Substitutions in an antibody Fv against TipAS

The target is a TipAS antibiotic-recognition domain-containing protein from Eubacteriales.

Target sequence: MKGIVEQTELLTKHLTADLSRDTASPEVQEAVSNLIAFCEENNKGIDMGENYWPFTAESYQSNPIYIEVNDRKYGVGASKFIGNAIKEYIDRR

Starting Fv, numbered sequentially along each chain: VH: QVHLQQSGAELLRPGTSVKMSCKASGYSFQYFSMGWTKQRPGHGLEWIGDILPAFGKINYNEKFKGKATLTADKSSSTAYMQFSSLTSEDSAIYYCARGNGPDPPPVTFIYWGQGTSVTVSS VL: DIILTQDELSNPVTSGESVSISCRSSKSLEDDYGITFLNWFLQRPGQSPQLLIYLASHLYSGVSDRFSGSGSGTDFTLEISRVKAEDVGVYYCQQNLETPYTFGGGTKLEIK

Backbone model:
Amino acid sequence: MKGIVEQTELLTKHLTADLSRDTASPEVQEAVSNLIAFCEENNKGIDMGENYWPFTAESYQSNPIYIEVNDRKYGVGASKFIGNAIKEYIDRR
Amino acid sequence: QVHLQQSGAELLRPGTSVKMSCKASGYSFQYFSMGWTKQRPGHGLEWIGDILPAFGKINYNEKFKGKATLTADKSSSTAYMQFSSLTSEDSAIYYCARGNGPDPPPVTFIYWGQGTSVTVSS
Amino acid sequence: DIILTQDELSNPVTSGESVSISCRSSKSLEDDYGITFLNWFLQRPGQSPQLLIYLASHLYSGVSDRFSGSGSGTDFTLEISRVKAEDVGVYYCQQNLETPYTFGGGTKLEIK
């Protein structure tokens, strides 16, 4: 459990390293794909449903609790950046 | 919009079990934690535990481990709490409450059911 | 377990006055990122709890801006300005820093 949390935070830190980047850029899309792959591997065998990632993206984009917590952790604007990156990933796949 | 409808009042004998329900509507049930609290007159509120239906992840207050069993049925959007070996100390109002989203921290209980009154007769 | 202590209000409050409700934690509610995990709820007579404030100072959507939360570490305050009849009830602080999540004993607000 602790290792999963720490690795998730590390991947998220990498994703949010430069919030000025275009979320559609190859660097950002690779970072978000690594985060998503890690989450899916840790939940292997669970049917998360087709709406899990779309809903998660929306939560990061617009849920004020998500915004406050993630912006404190990763920088102002980080929560919306994460949500936008996830949404871009989903829209391409 | 978001609505949590809890099962009706229960009058029970000591040593028996009870299973109460919390039917959710107006949101994607499986992606939000469902928490349960106990409120006894004059004793405030106690967190019993919560369940995240999408992952089957359950957190129990240690005080209620072995006493409470949390389950969820994704197909009916209903969360359940079962209490075993009832005593008069279990007489209380029990609330279900929905958290704020799928990601863990923090679990913030925003929408609450109307409560289920449980009375254990001596 | 984290113990939250709330003081009683000495007297019923006059409508239109301001009131402060305190909550003290046995342990700091601040995490490594400076985030404070303290919530405030109102339970009106015969009703379920209602979230007012999250993360110590953030007003939940749709809640009157007459409510404000402040404090850090172990000492927290809920301020209610221009108290109205609809504010009558019991106010609970609650921590969600670590399990088991715990509530304060509640502070009853009455209007004379």

All structures, and every gain, loss or tie in binding, are computed estimates rather than measurements.

1. Q: Is any binding penalty predicted from heavy-chain P102V? A: None, and no bonus either. In CDR-H3, proline rests against target Y52 and F55. Valine keeps the Y52 contact, gives up F55 and makes a backbone hydrogen bond to target Y66, apparently an even trade. The starting design remains the template, the best design so far, on which each step builds.

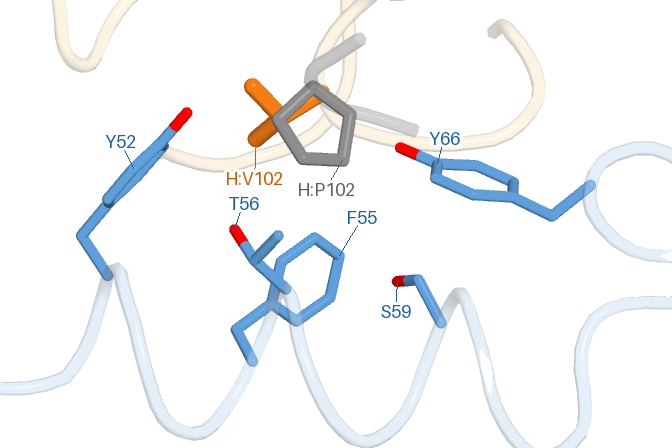
Heavy-chain P102V with target Y52, F55 and Y66, showing the old side chain in gray, the new one in orange and target residues in blue. In every panel, a dashed line is a polar contact in that particular model; the text counts only contacts that most of the models share.

2. Q: True or false: would heavy-chain A54V boost affinity for the target? A: True, predicted affinity goes up. This CDR-H2 alanine only grazes target I46 and D47, whereas valine settles against target M48. A larger nonpolar group beside the methionine probably buries more hydrophobic surface. The gain comes even though heavy-chain N100 loses its backbone hydrogen bond to target N63 and its contact with I65. A54V joins the template.

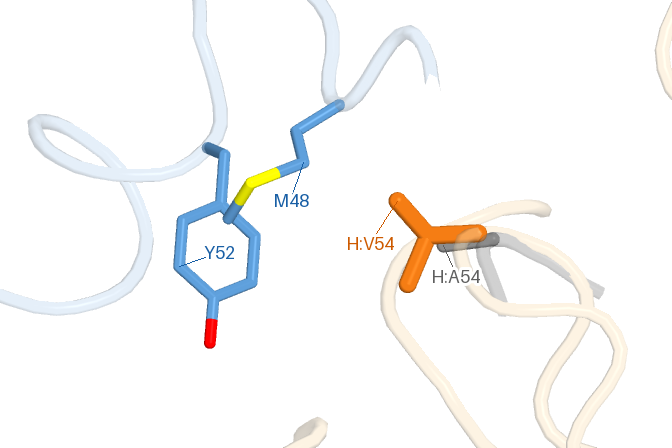
Heavy-chain A54V with target M48 and Y52.

3. Q: Does heavy-chain F55N favour or disfavour binding? A: It disfavours binding in the model. The CDR-H2 phenylalanine lies against target N43, I46, M48 and Y52, while asparagine reaches only I46 and M48. A small polar amide is probably a poor replacement for a broad ring on this largely nonpolar patch. The template keeps phenylalanine.

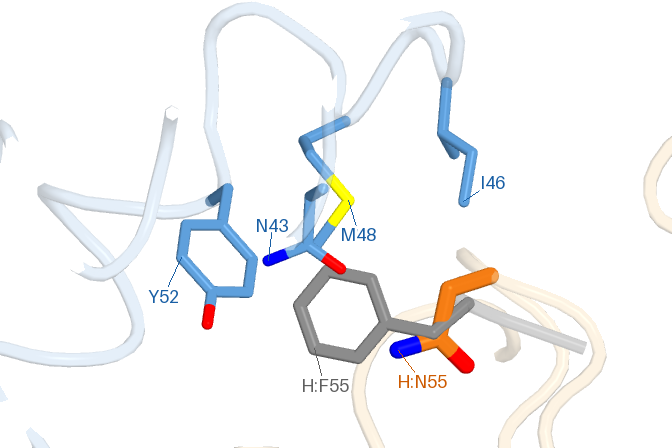
Heavy-chain F55N with target N43, I46, M48 and Y52.

4. Q: Would the heavy-chain K57R variant outcompete the template for the target? A: Plausibly not; their predicted binding is evenly matched. Neither lysine nor arginine makes a lasting target contact from this CDR-H2 position, and the positive charge is conserved, so there seems little to gain or lose. Lysine stays.

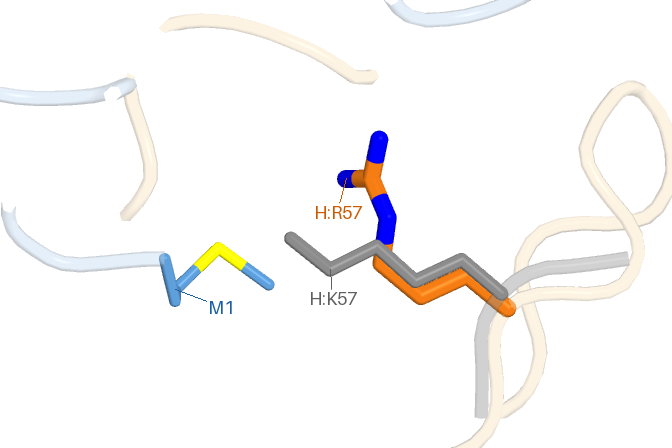
Heavy-chain K57R with target M1.

5. Q: Does light-chain Y54Q reduce how well the binder holds onto the target? A: Yes, the predicted hold is reduced. Both residues touch target I65 from this framework position, but the surroundings change. Heavy-chain T108 leaves I65, and light-chain H58 loses its hydrogen bond and packing with target E68. Light-chain L55 picks up I65, apparently without making up the difference. The rigid ring may organize its neighbours better than a flexible glutamine can. Tyrosine is retained.

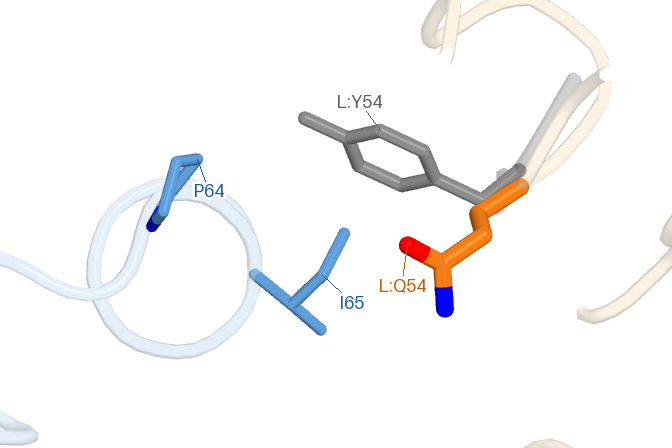
Light-chain Y54Q with target P64 and I65.

6. Q: Is binding impaired by heavy-chain N100T? A: No, computed binding is preserved. In the template, this CDR-H3 asparagine merely brushes target Y66. Threonine meets target I65 and forms a backbone hydrogen bond to N63, but heavy-chain D103 loses its backbone bond to target Y66. The changes seem to cancel, and the template is unchanged.

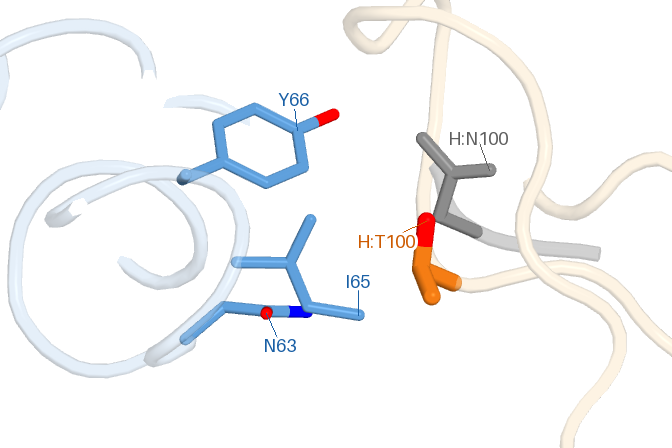
Heavy-chain N100T with target N63, I65 and Y66.

7. Q: Any binding penalty from heavy-chain P104L? A: None is predicted, and no bonus either. The CDR-H3 proline hardly reaches target Y66, while leucine spreads across I65, Y66 and V69. Leucine is a natural match for these hydrophobic residues, so the contacts alone do not explain the tie. Proline stays.

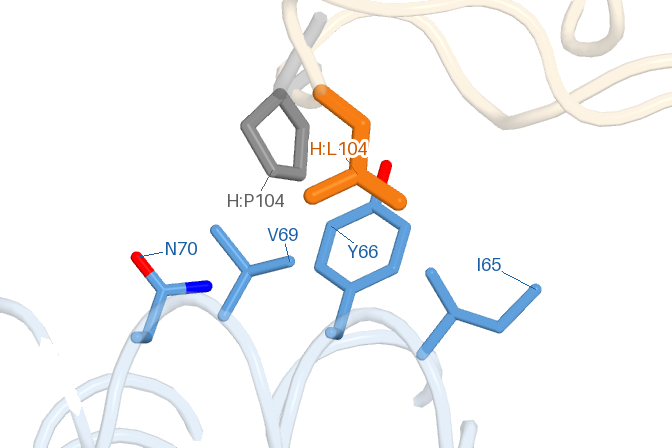
Heavy-chain P104L with target I65, Y66 and V69.

8. Q: True or false: would heavy-chain K57V raise affinity? A: False; modelled affinity stays level. Valine, like lysine, has no persistent target contact here, although heavy-chain N100 regains its backbone hydrogen bond to target N63. Taken with step 4, this suggests that the charge at this CDR-H2 position matters little. The substitution is not adopted.

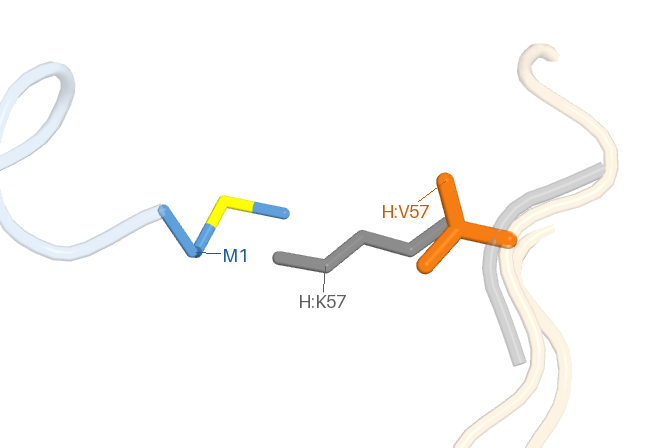
Heavy-chain K57V with target M1.

9. Q: Does light-chain Y33M favour or disfavour binding? A: It is predicted to disfavour binding. In CDR-L1, both tyrosine and methionine lean on target K73, so no lost contact accounts for the decline. A flat ring may support the lysine's hydrocarbon stem better. Methionine also cannot supply the hydrogen bond to target E9 that tyrosine makes in the starting model, though the current template lacks it too. Tyrosine stays.

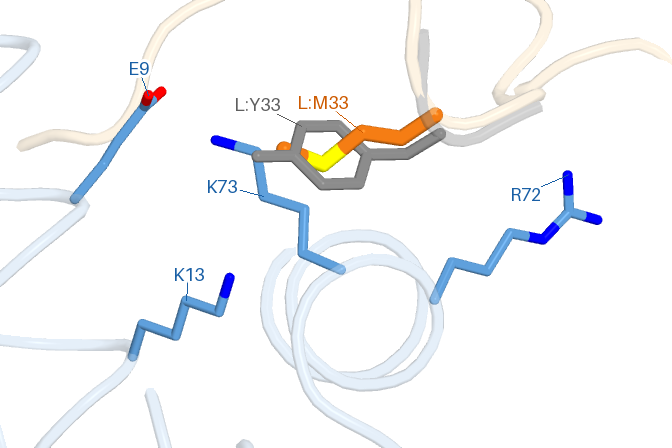
Light-chain Y33M with target E9 and K73.

10. Q: Would the heavy-chain P106N variant outcompete the template? A: Yes, by the prediction it plausibly would. Neither residue has a stable target contact, but other parts of CDR-H3 change. Heavy-chain D103 gains a hydrogen bond to target N70 and heavy-chain P104 meets target V69, while heavy-chain P102 leaves target Y52. Removing proline's backbone constraint may let the loop sit more comfortably against the target helix. P106N is carried forward alongside A54V.

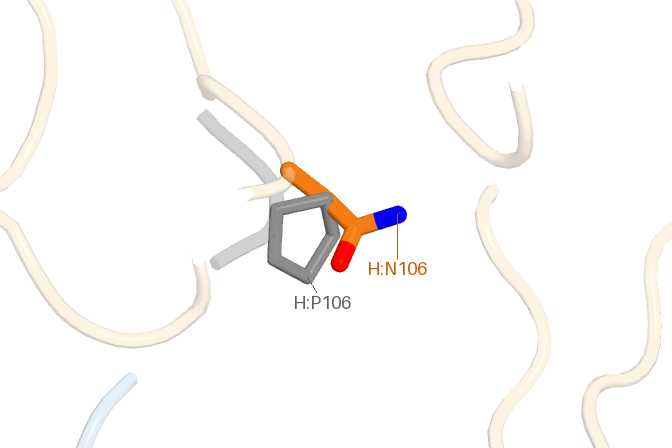
Heavy-chain P106N, with no target residue near enough to be drawn.

11. Q: Does heavy-chain F55Y loosen the binder's hold on the target? A: No, the modelled hold is unaffected. Tyrosine covers the same target residues as phenylalanine, N43, I46, M48 and Y52, and adds a hydrogen bond to Y52. The ring probably does the work, since a new hydrogen bond may only repay the cost of taking a hydroxyl out of water. The template keeps phenylalanine.

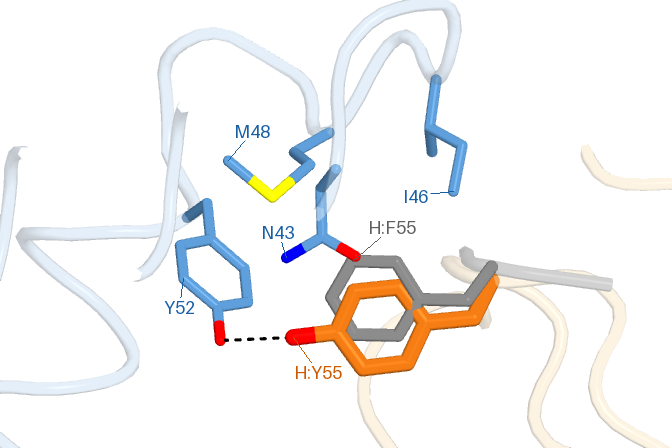
Heavy-chain F55Y with target N43, I46, M48 and Y52.

12. Q: Is binding impaired by heavy-chain D103G? A: Yes, predicted binding is impaired. This CDR-H3 aspartate hydrogen-bonds to target Y60 and N70 and nestles against Y66. Glycine keeps only the backbone bond to Y66. Nearby, heavy-chain P102 returns to target Y52, and heavy-chain P104 trades target V69 for Y66. Losing the carboxylate as a hydrogen-bond acceptor is the likely cost, perhaps together with a floppier loop. Aspartate is retained.

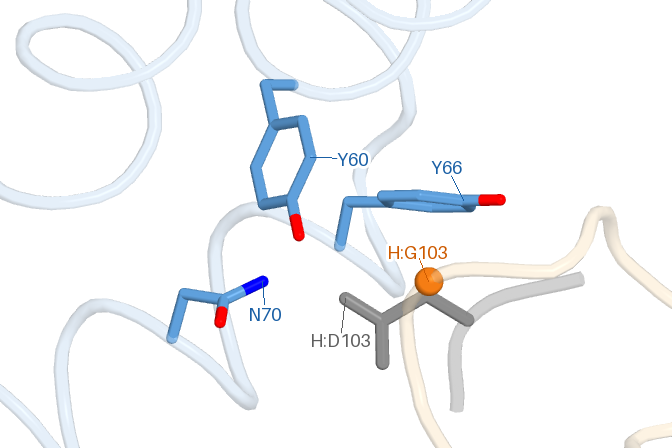
Heavy-chain D103G with target Y60, Y66 and N70.

13. Q: Any binding penalty from heavy-chain S33V? A: Yes, a large predicted penalty. Neither residue steadily touches the target from this CDR-H1 position. However, heavy-chain Y31 loses its hydrogen bond to the target Y52 backbone, heavy-chain F32 leaves target F55, and heavy-chain D103 loses its backbone bond to target Y66. New contacts, from heavy-chain S28, N100 and P104 to target F55, N63 and Y66 respectively, do not appear to compensate. The branched valine may crowd the loops and displace its aromatic neighbours. Serine stays.

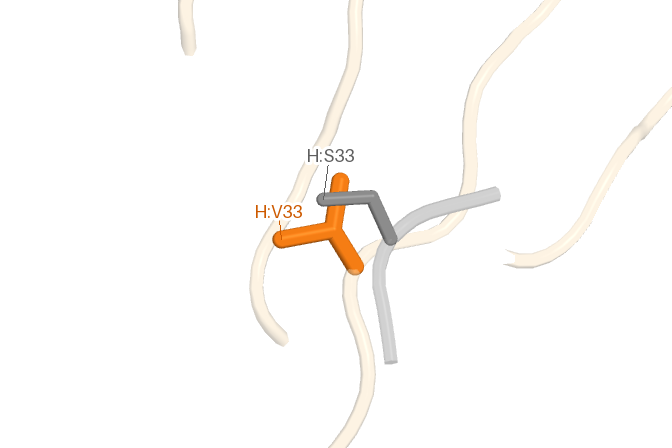
Heavy-chain S33V, with no target residue close enough to appear.

14. Q: True or false: would heavy-chain F32Y boost affinity? A: False; computed affinity stays level. Either ring sits against target F55 from CDR-H1, and the added hydroxyl finds no partner on the target. The shared aromatic contact probably explains the tie. The template is unchanged.

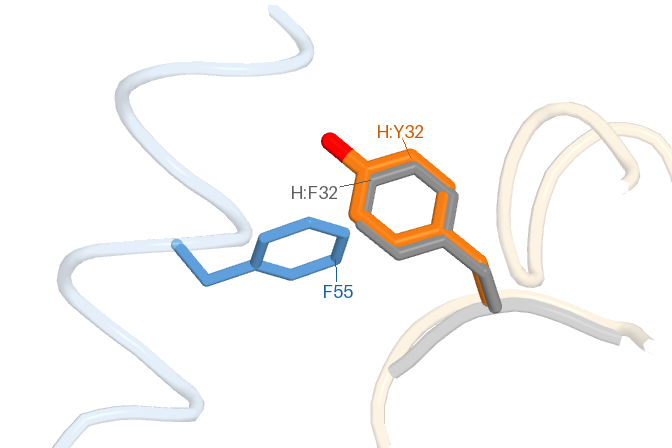
Heavy-chain F32Y with target F55.

15. Q: Does light-chain I35L favour or disfavour binding? A: It does neither in the model. Both CDR-L1 side chains lie against target V69 and R72. They share size and hydrophobicity, and this surface seems indifferent to where the branch falls. Isoleucine stays.

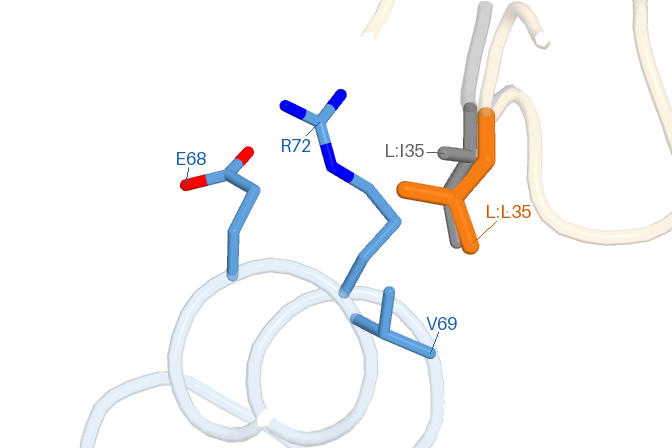
Light-chain I35L with target V69 and R72.

16. Q: Would the heavy-chain F55I variant outcompete the template? A: No, it is predicted to lose by a wide margin. Isoleucine keeps target N43 and I46 but misses M48 and Y52. Heavy-chain D103 also loses its hydrogen bonds to target Y66 and N70 and its packing with Y66, while heavy-chain S28, N100 and P102 gain contacts with target F55, N63 and Y52 respectively. With steps 3 and 11, this suggests that hydrophobicity alone is not enough and that the site needs the reach and flat shape of a ring. Phenylalanine is retained.

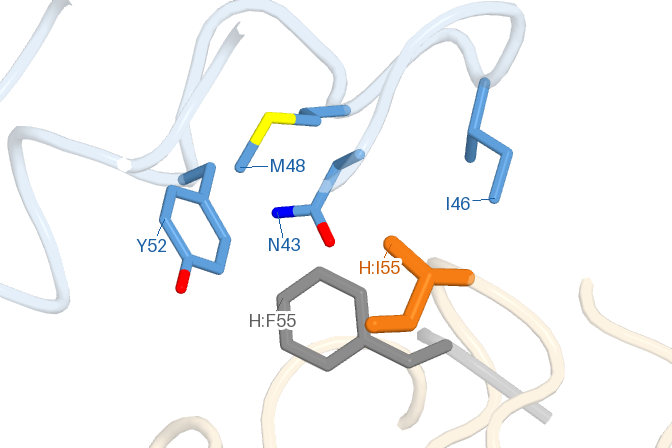
Heavy-chain F55I with target N43, I46, M48 and Y52.

17. Q: Does heavy-chain Y31A reduce the binder's hold on the target? A: Yes, the predicted hold is greatly reduced. This CDR-H1 tyrosine hydrogen-bonds to the backbone of target M48 and Y52 and fits against N51, Y52 and F55. Alanine keeps only a contact with Y52, and the binder shifts on the target. Heavy-chain F55 comes away from target I46 and Y52, and heavy-chain D103 stops packing with target Y66. Heavy-chain Q30 now bonds to the backbone of target D47 and M48, and heavy-chain S28 meets target F55, but these seem poor replacements for what is probably an anchor. Tyrosine stays.

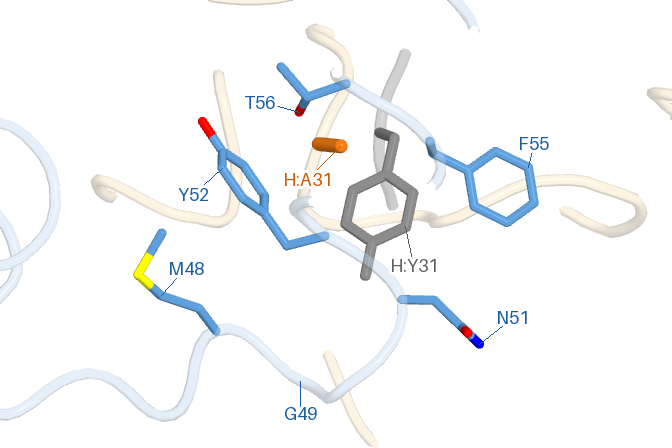
Heavy-chain Y31A with target M48, N51, Y52 and F55.

The best design overall carries heavy-chain A54V+P106N. It is predicted to bind far better than the starting Fv, and its interface is modelled with confidence.

Final sequence: VH: QVHLQQSGAELLRPGTSVKMSCKASGYSFQYFSMGWTKQRPGHGLEWIGDILPVFGKINYNEKFKGKATLTADKSSSTAYMQFSSLTSEDSAIYYCARGNGPDPPNVTFIYWGQGTSVTVSS VL: DIILTQDELSNPVTSGESVSISCRSSKSLEDDYGITFLNWFLQRPGQSPQLLIYLASHLYSGVSDRFSGSGSGTDFTLEISRVKAEDVGVYYCQQNLETPYTFGGGTKLEIK

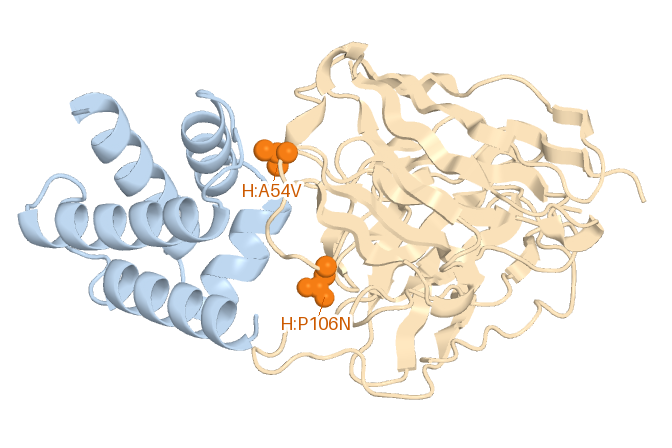
The whole final complex, with the target in pale blue, the binder in pale orange and the side chains that differ from the start as orange spheres.

Against the target surface from N43 to F55, the predictions favour aromatic side chains. Heavy-chain position 31 suits tyrosine, which combines ring packing with hydrogen bonds to the target backbone. Heavy-chain positions 32 and 55 accept phenylalanine or tyrosine, and heavy-chain 54 does better with valine than alanine beside target M48.

Along the target stretch from Y60 to K73, the predictions favour aspartate at heavy-chain 103 for target Y60, Y66 and N70, tyrosine at light-chain 54 for target I65, and tyrosine at light-chain 33 for target K73 and E9. Either isoleucine or leucine serves at light-chain 35. Positions without target contacts matter too: asparagine is preferred to proline at heavy-chain 106, and serine to valine at heavy-chain 33.

The predictions argue against replacing the rings at heavy-chain 31 and 55 or light-chain 33 and 54 with non-aromatic side chains, removing the carboxylate at heavy-chain 103, or adding branched bulk at heavy-chain 33. The substitutions tried at heavy-chain 57, 100, 102 and 104 are tolerated without predicted gain, so an extra contact is not by itself a reason to expect tighter binding.